The starting design was a 78-residue minibinder that lay against a helix-turn-helix protein by way of two helices. Every structure described here was computed rather than measured, as was every gain, loss or absence of change.

Target sequence: MTIIDQWTGRHAHALRAAMRLTNEAFAEHLGVAPRTIAKWRERPEMVPSPQLQEALDTSLNLATKETHARFIANLGVESRPALDESLLSQLHAAVGDLTRVLARMAAEPVTPRASSPGELPTEAGARHA

Starting binder sequence: PPAASNAGLSKEERLRRAVLRRKRLRRRIRRRLRRRGIEIEDDEYDDIINRVEARAAALGLGEDQEDDAFLDDVIDSL

Backbone model:
Amino acid sequence: MTIIDQWTGRHAHALRAAMRLTNEAFAEHLGVAPRTIAKWRERPEMVPSPQLQEALDTSLNLATKETHARFIANLGVESRPALDESLLSQLHAAVGDLTRVLARMAAEPVTPRASSPGELPTEAGARHA
Amino acid sequence: PPAASNAGLSKEERLRRAVLRRKRLRRRIRRRLRRRGIEIEDDEYDDIINRVEARAAALGLGEDQEDDAFLDDVIDSL
Repeated sequence: MTIIDQWTGRHAHALRAAMRLTNEAFAEHLGVAPRTIAKWRERPEMVPSPQLQEALDTSLNLATKETHARFIANLGVESRPALDESLLSQLHAAVGDLTRVLARMAAEPVTPRASSPGELPTEAGARHA
Repeated sequence: PPAASNAGLSKEERLRRAVLRRKRLRRRIRRRLRRRGIEIEDDEYDDIINRVEARAAALGLGEDQEDDAFLDDVIDSL
């Protein structure tokens, strides 16, 4: 079962494409004007009314498993490429910060029990019968 | 069904009734705008319907409580 927490124009466009409907057929399916469907494509962050979101939920729930699969694929393809550079930049900065923290920790004295050549701490857990 | 509620309807029937309700609201709003001499695009009707539905939900109103005075209030608040 697929659950969309809040439908946006992006999700509605993905559903229309998964159902293989024209803008006009999708508009008739939902009871809106065809230009409203076009506006959702132009403003993919636009949030439809609660009643329209319920209609979109119902349409997805009634759809075939093949339509569900296409819908999920459409959402995945649309969401990945635009985010990779921004997320990568944020991740790179976070890794840099983490590395600096770990370098400070590595500069502290190593506890003798862990730095000596000795037994691995395997089986040191709660493996007690 | 004598005391039939929407809960007894299939999901397909609920969707169909929702679509018909939107079409009926659109006709009512168009009449009220025409009396005011206002002509708008078809998608702008959907924007007004969305406001009607949002305000009705906020007030806990049912479909039969969205009377003409309520619609006039929404239209006048635009």

The binder's first helix rested on the target's Leu30, Leu52, Ala55, Thr58 and Leu62, and made polar contacts with Glu28 and the backbone of Gly31. Its second helix turned acidic side chains toward the target's stretch from Val32 to Lys39, and also reached Ser49 and Gln51. Each mutant was compared with the baseline, meaning the best design up to that point.

## Mutant 1: V19S

Val19, in the binder's first helix, packed against target Leu30. With serine in its place, the mutant scored far below the starting design. It could not be placed reliably on the target, suggesting that a small polar side chain is a poor partner for this leucine.

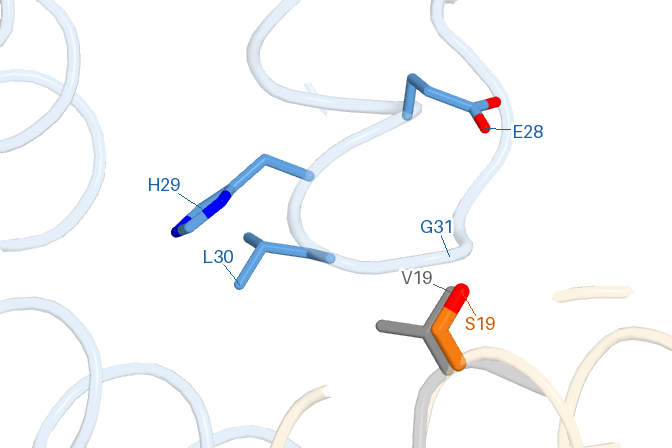
V19S overlaid on the baseline pose near target Glu28 to Gly31, with the old side chain gray, the new one orange and target residues blue. Each close-up shows one of several predicted models, with close polar atoms joined by dashes; the discussion ignores those that don't recur across predictions.

## Mutant 2: N50D

Asn50, in the binder's second helix, lay against target Ser49 and hydrogen bonded to it. Predicted binding was stronger with aspartate, and N50D was carried forward. The contacts were unchanged, but a carboxylate of nearly the same shape may accept a hydrogen bond more favorably than the neutral amide.

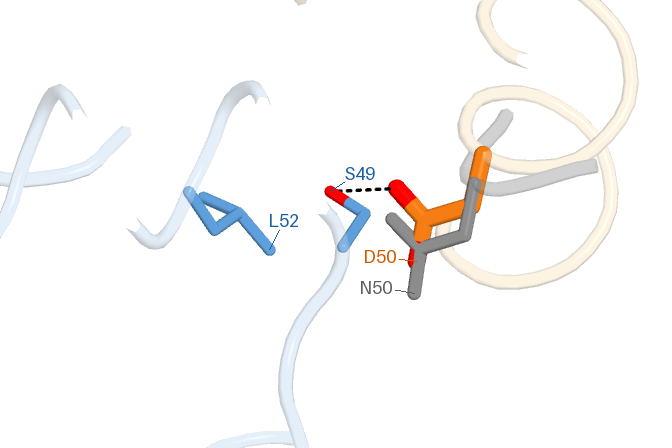
N50D beside target Ser49 and Leu52.

## Mutant 3: L15F/R28M/R51A/L78Q

In the baseline, the binder's first-helix Leu15 touched target Ala55, while its Arg28, Arg51 and terminal Leu78 had no persistent target contact. By the model, the mutant was more likely to bind, and all four substitutions joined the baseline. Phe15 spread across target His29, Leu30, Ala55 and Thr58, whereas the other new residues stayed off the interface. Fuller packing by the aromatic ring is a plausible explanation, although L15F was not tested alone.

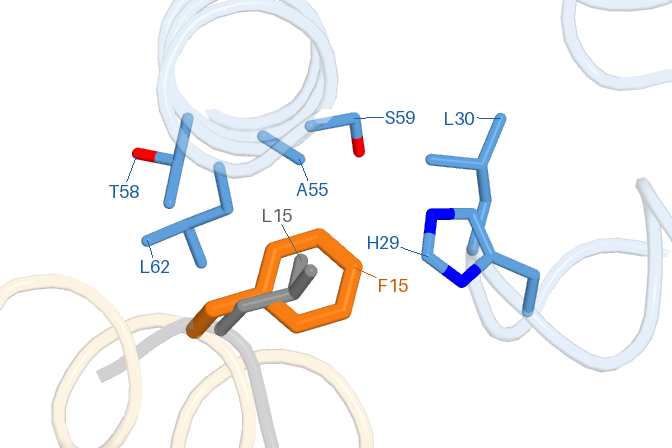
L15F among target His29, Leu30, Ala55 and Thr58.

## Mutant 4: E12F/V19T/R22S/A57H

Binder Glu12 and Val19 rested on target Leu62 and Leu30, respectively, and binder Ala57 grazed target Gln51. Binder Arg22 hydrogen bonded to the target's Gly31 backbone and lay against its Leu52. Predicted binding was much weaker after these substitutions. No dependable pose emerged. Serine probably could not span the arginine's contacts, and threonine would put a hydroxyl into nonpolar packing, but the effects could not be separated.

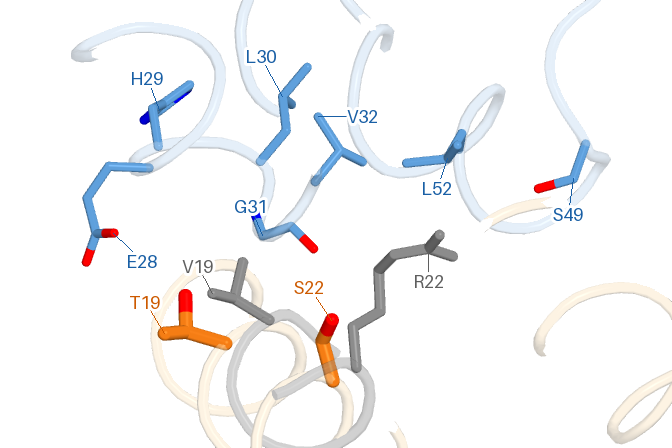
R22S and V19T overlaid on the baseline pose near target Leu30, Gly31 and Leu52.

## Mutant 5: E12D/R26L/D43E/E53K

Asp43, in the binder's second helix, formed salt bridges with target Arg35 and Lys39 and touched Thr36 between them. Binder Glu12 and Glu53 met target Leu62 and Gln51, respectively, and binder Arg26 skimmed the target loop from Gly31 to Ala33. The combination scored far below the baseline, and its placement was uncertain. Lengthening Asp43 may have misaligned the salt bridges despite preserving the charge, though the other substitutions could also be responsible.

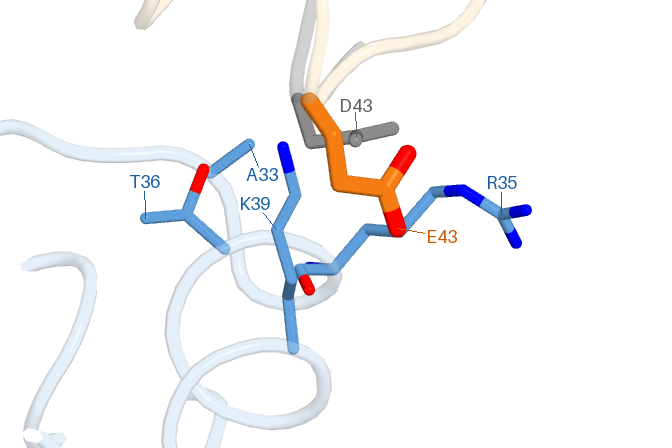
D43E overlaid on the baseline pose near target Arg35, Thr36 and Lys39.

## Mutant 6: P1S/N6D/E41P/D47E

Binder Asp47, in the second helix, paired with target Lys39. Among the binder's loop residues, Pro1 and Asn6 made no lasting contact, and Glu41 brushed target Arg35. The model rated this mutant much less likely to bind and gave no convincing complex. A longer acid at position 47 or a proline constraining the loop might have disturbed the second helix, but neither was isolated.

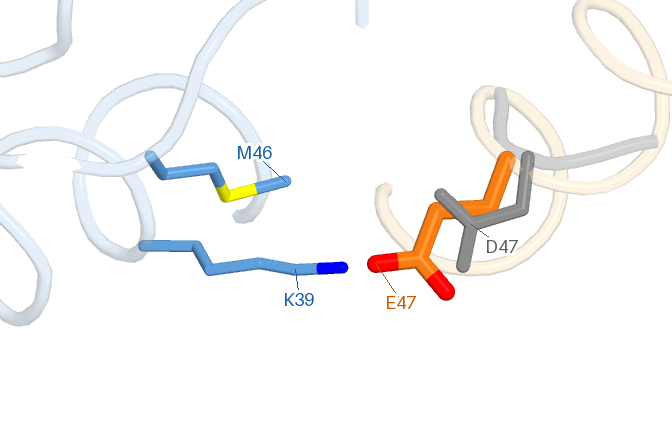
D47E overlaid on the baseline pose near target Lys39 and Met46.

## Mutant 7: R26H

Arg26, in the binder's first helix, only skimmed target Gly31, Val32 and Ala33. The histidine mutant scored about level with the baseline and was not retained. His26 made no persistent contact, so the arginine's glancing interaction apparently contributed little.

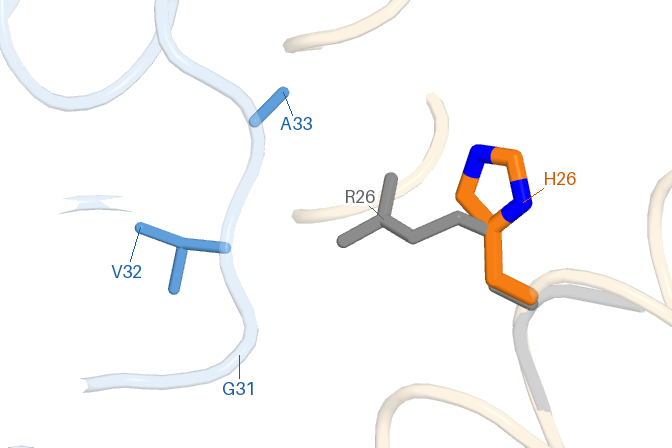
R26H beside target Gly31, Val32 and Ala33.

## Mutant 8: K11Y/R22L/D46E/E53H

Binder Asp46, in the second helix, sat against target Val32 and hydrogen bonded to the target's Thr36 and Ala33 backbone. Binder Arg22 engaged target Gly31 and Leu52, binder Glu53 met target Gln51, and binder Lys11 grazed target Thr58 and Asn61. Replacing all four made predicted binding far weaker. No reliable pose was found. Leucine's side chain cannot donate a hydrogen bond, and glutamate may overreach the aspartate's site, so either could have loosened the hold on the target loop.

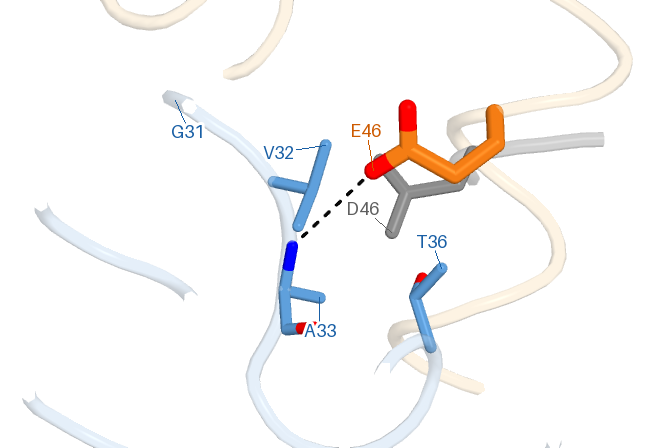
D46E with target Val32, Ala33 and Thr36.

## Mutant 9: E53A

Glu53, in the binder's second helix, leaned on target Gln51. By the model, the alanine mutant was about as likely to bind as the baseline, which was kept. Ala53 scarcely reached the glutamine, implying that this packing was dispensable.

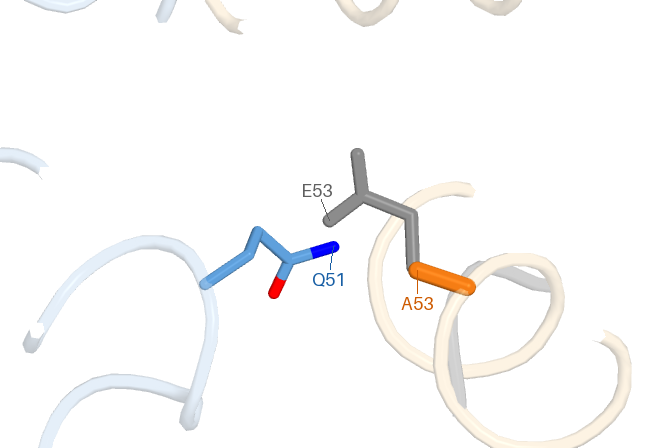
E53A beside target Gln51.

## Mutant 10: R32L

Arg32 lay in the binder's first helix without any persistent target contact. Leucine at this position scored far below the baseline. It too stayed off the interface, so the contacts did not explain the result. An effect on the binder's own fold is one possibility.

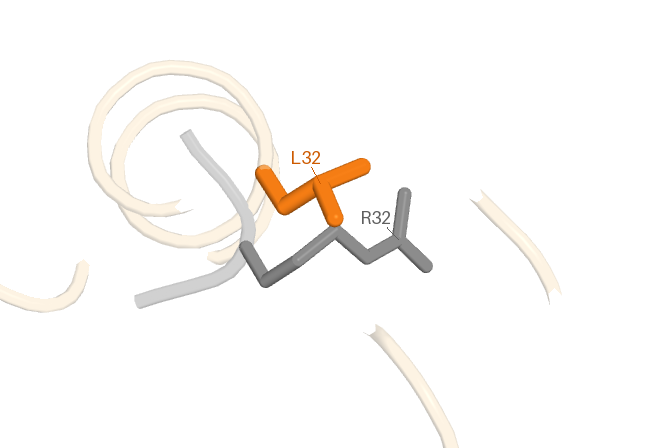
R32L, with no target residue near enough to be drawn.

## Mutant 11: R14Q/V19I/R22Q/D50A

In the baseline, binder Arg14 formed a salt bridge with target Glu54. Binder Val19 met target Leu30, binder Arg22 engaged target Gly31 and Leu52, and binder Asp50 hydrogen bonded to target Ser49. Predicted binding of the mutant was much weaker.

The pose shifted. Ile19 packed against target Leu30 and Gly31, but Gln14 left the interface, and Gln22 and Ala50 kept only glancing contacts. The unchanged binder Lys23 also lost its salt bridge to target Glu28. The combined loss of polar interactions probably mattered, although no single substitution could be blamed.

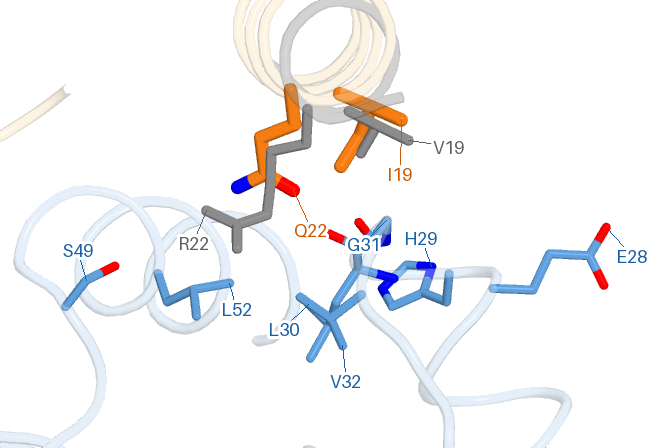
R22Q and V19I near target Leu30, Gly31, Val32 and Leu52.

## Mutant 12: E12F

Glu12, early in the binder's first helix, rested on target Leu62. Phenylalanine left predicted binding essentially unchanged and was not carried forward. The ring met the same leucine, suggesting that extra hydrophobic bulk offered little here. E12F alone was therefore unlikely to explain the outcome of mutant 4.

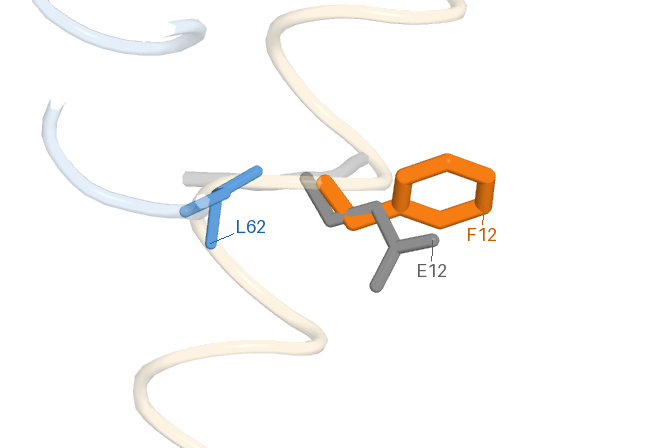
E12F beside target Leu62.

## Mutant 13: D46F

Binder Asp46 touched target Val32 and hydrogen bonded to the target's Ala33 backbone and Thr36. With phenylalanine there, the design was far less likely to bind, according to the model.

Phe46 lost those interactions and lay against target Leu52 instead. Binder Arg22 moved its hydrogen bond from the backbone of target Gly31 to that of Leu30, binder Lys23 gained packing against target Gly31, and binder Asp43 lost its packing and salt bridge with target Arg35. The new contacts apparently could not make up for the polar network around the aspartate.

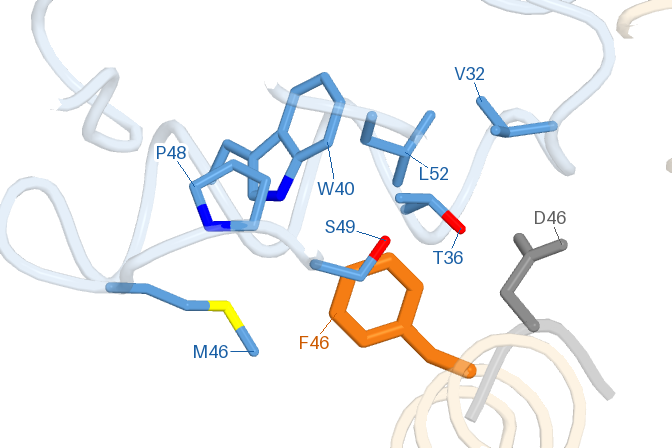
D46F among target Val32, Thr36, Trp40 and Leu52.

## Mutant 14: R22F

Binder Arg22 reached from the first helix to the target's Gly31 backbone and Leu52. The phenylalanine mutant scored far below the baseline. Its position on the target was unresolved. Arginine probably suited this site by combining a long aliphatic stem with a hydrogen-bonding tip, a reading consistent with the mutants that carried serine, leucine or the shorter glutamine here.

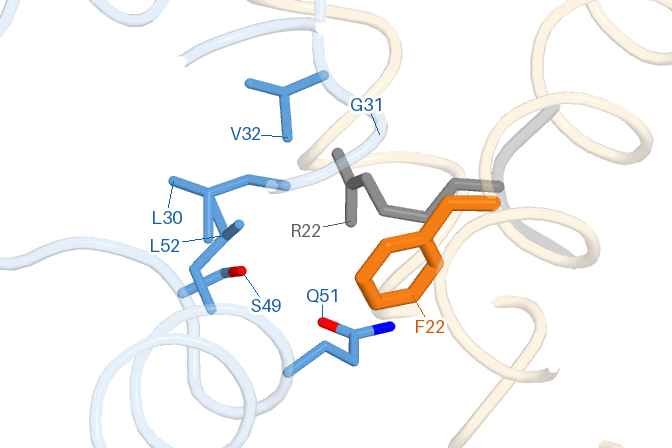
R22F overlaid on the baseline pose near target Leu30, Gly31 and Leu52.

## Mutant 15: K23F

Lys23, in the binder's first helix, formed a salt bridge with target Glu28. Substituting phenylalanine gave much weaker predicted binding. The ring lay against target Glu28 and Gly31 but offered no countercharge, which suggests that the ion pair was worth more than the packing.

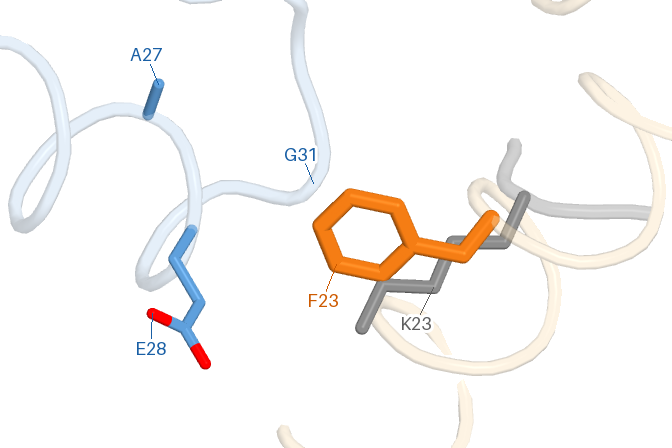
K23F beside target Ala27, Glu28 and Gly31.

## Mutant 16: V19G/E41Q/D42Y/D50T

Binder Val19 and Asp50 engaged target Leu30 and Ser49, while binder Glu41 and Asp42 brushed target Arg35 and Ala33, respectively. The mutant scored far below the baseline and yielded no trustworthy pose. Glycine would remove the packing against the leucine and could destabilize the helix, in keeping with the sensitivity seen for V19S, though the other substitutions may have contributed.

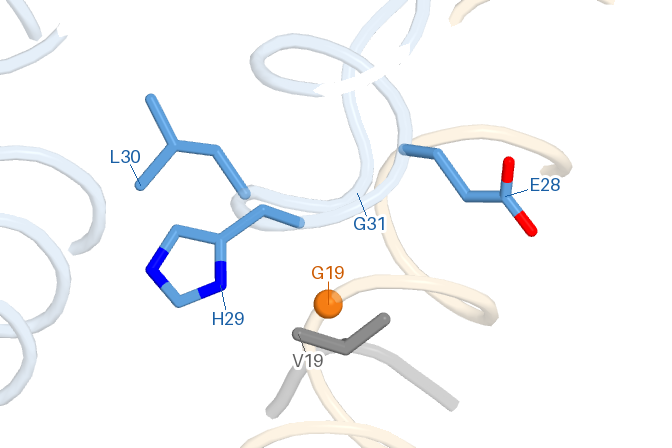
V19G overlaid on the baseline pose near target Glu28 to Gly31.

## Final design

The best design was mutant 3, which carried L15F/R28M/N50D/R51A/L78Q relative to the start. It scored far above the starting design, and its interface was predicted with confidence.

Final binder sequence: PPAASNAGLSKEERFRRAVLRRKRLRRMIRRRLRRRGIEIEDDEYDDIIDAVEARAAALGLGEDQEDDAFLDDVIDSQ

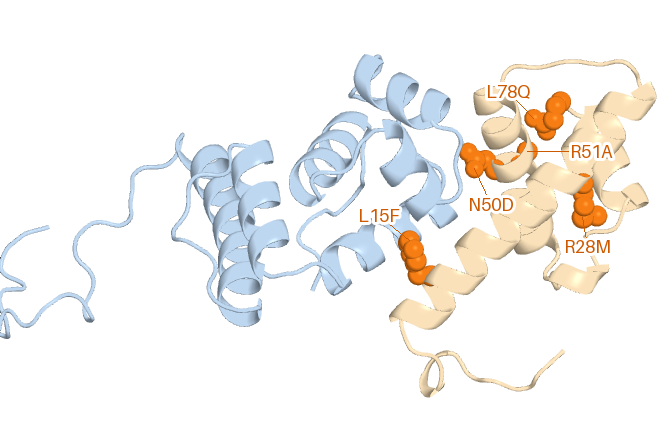
The final complex, with the target pale blue, the binder pale orange and side chains that differ from the start as orange spheres.

On the binder's first helix, the predictions favored nonpolar packing around target Leu30, from valine at position 19 and probably phenylalanine at 15. They also favored arginine at 22 for the target's Gly31 backbone and Leu52, and a positive charge at 23 opposite target Glu28. On the second helix, they favored aspartate at 46 for target Ala33 and Thr36, and at 50 for target Ser49. Salt bridges from binder Arg14, Asp43 and Asp47 also seemed worth keeping, although these positions were changed only in combinations.

Binder positions 12, 26 and 53 each tolerated a single substitution without benefit. The predictions argued against a small polar residue at 19, against leucine in place of Arg32 despite its lack of steady target contact, and against trading the charged side chains at 22, 23 or 46 for aromatic bulk.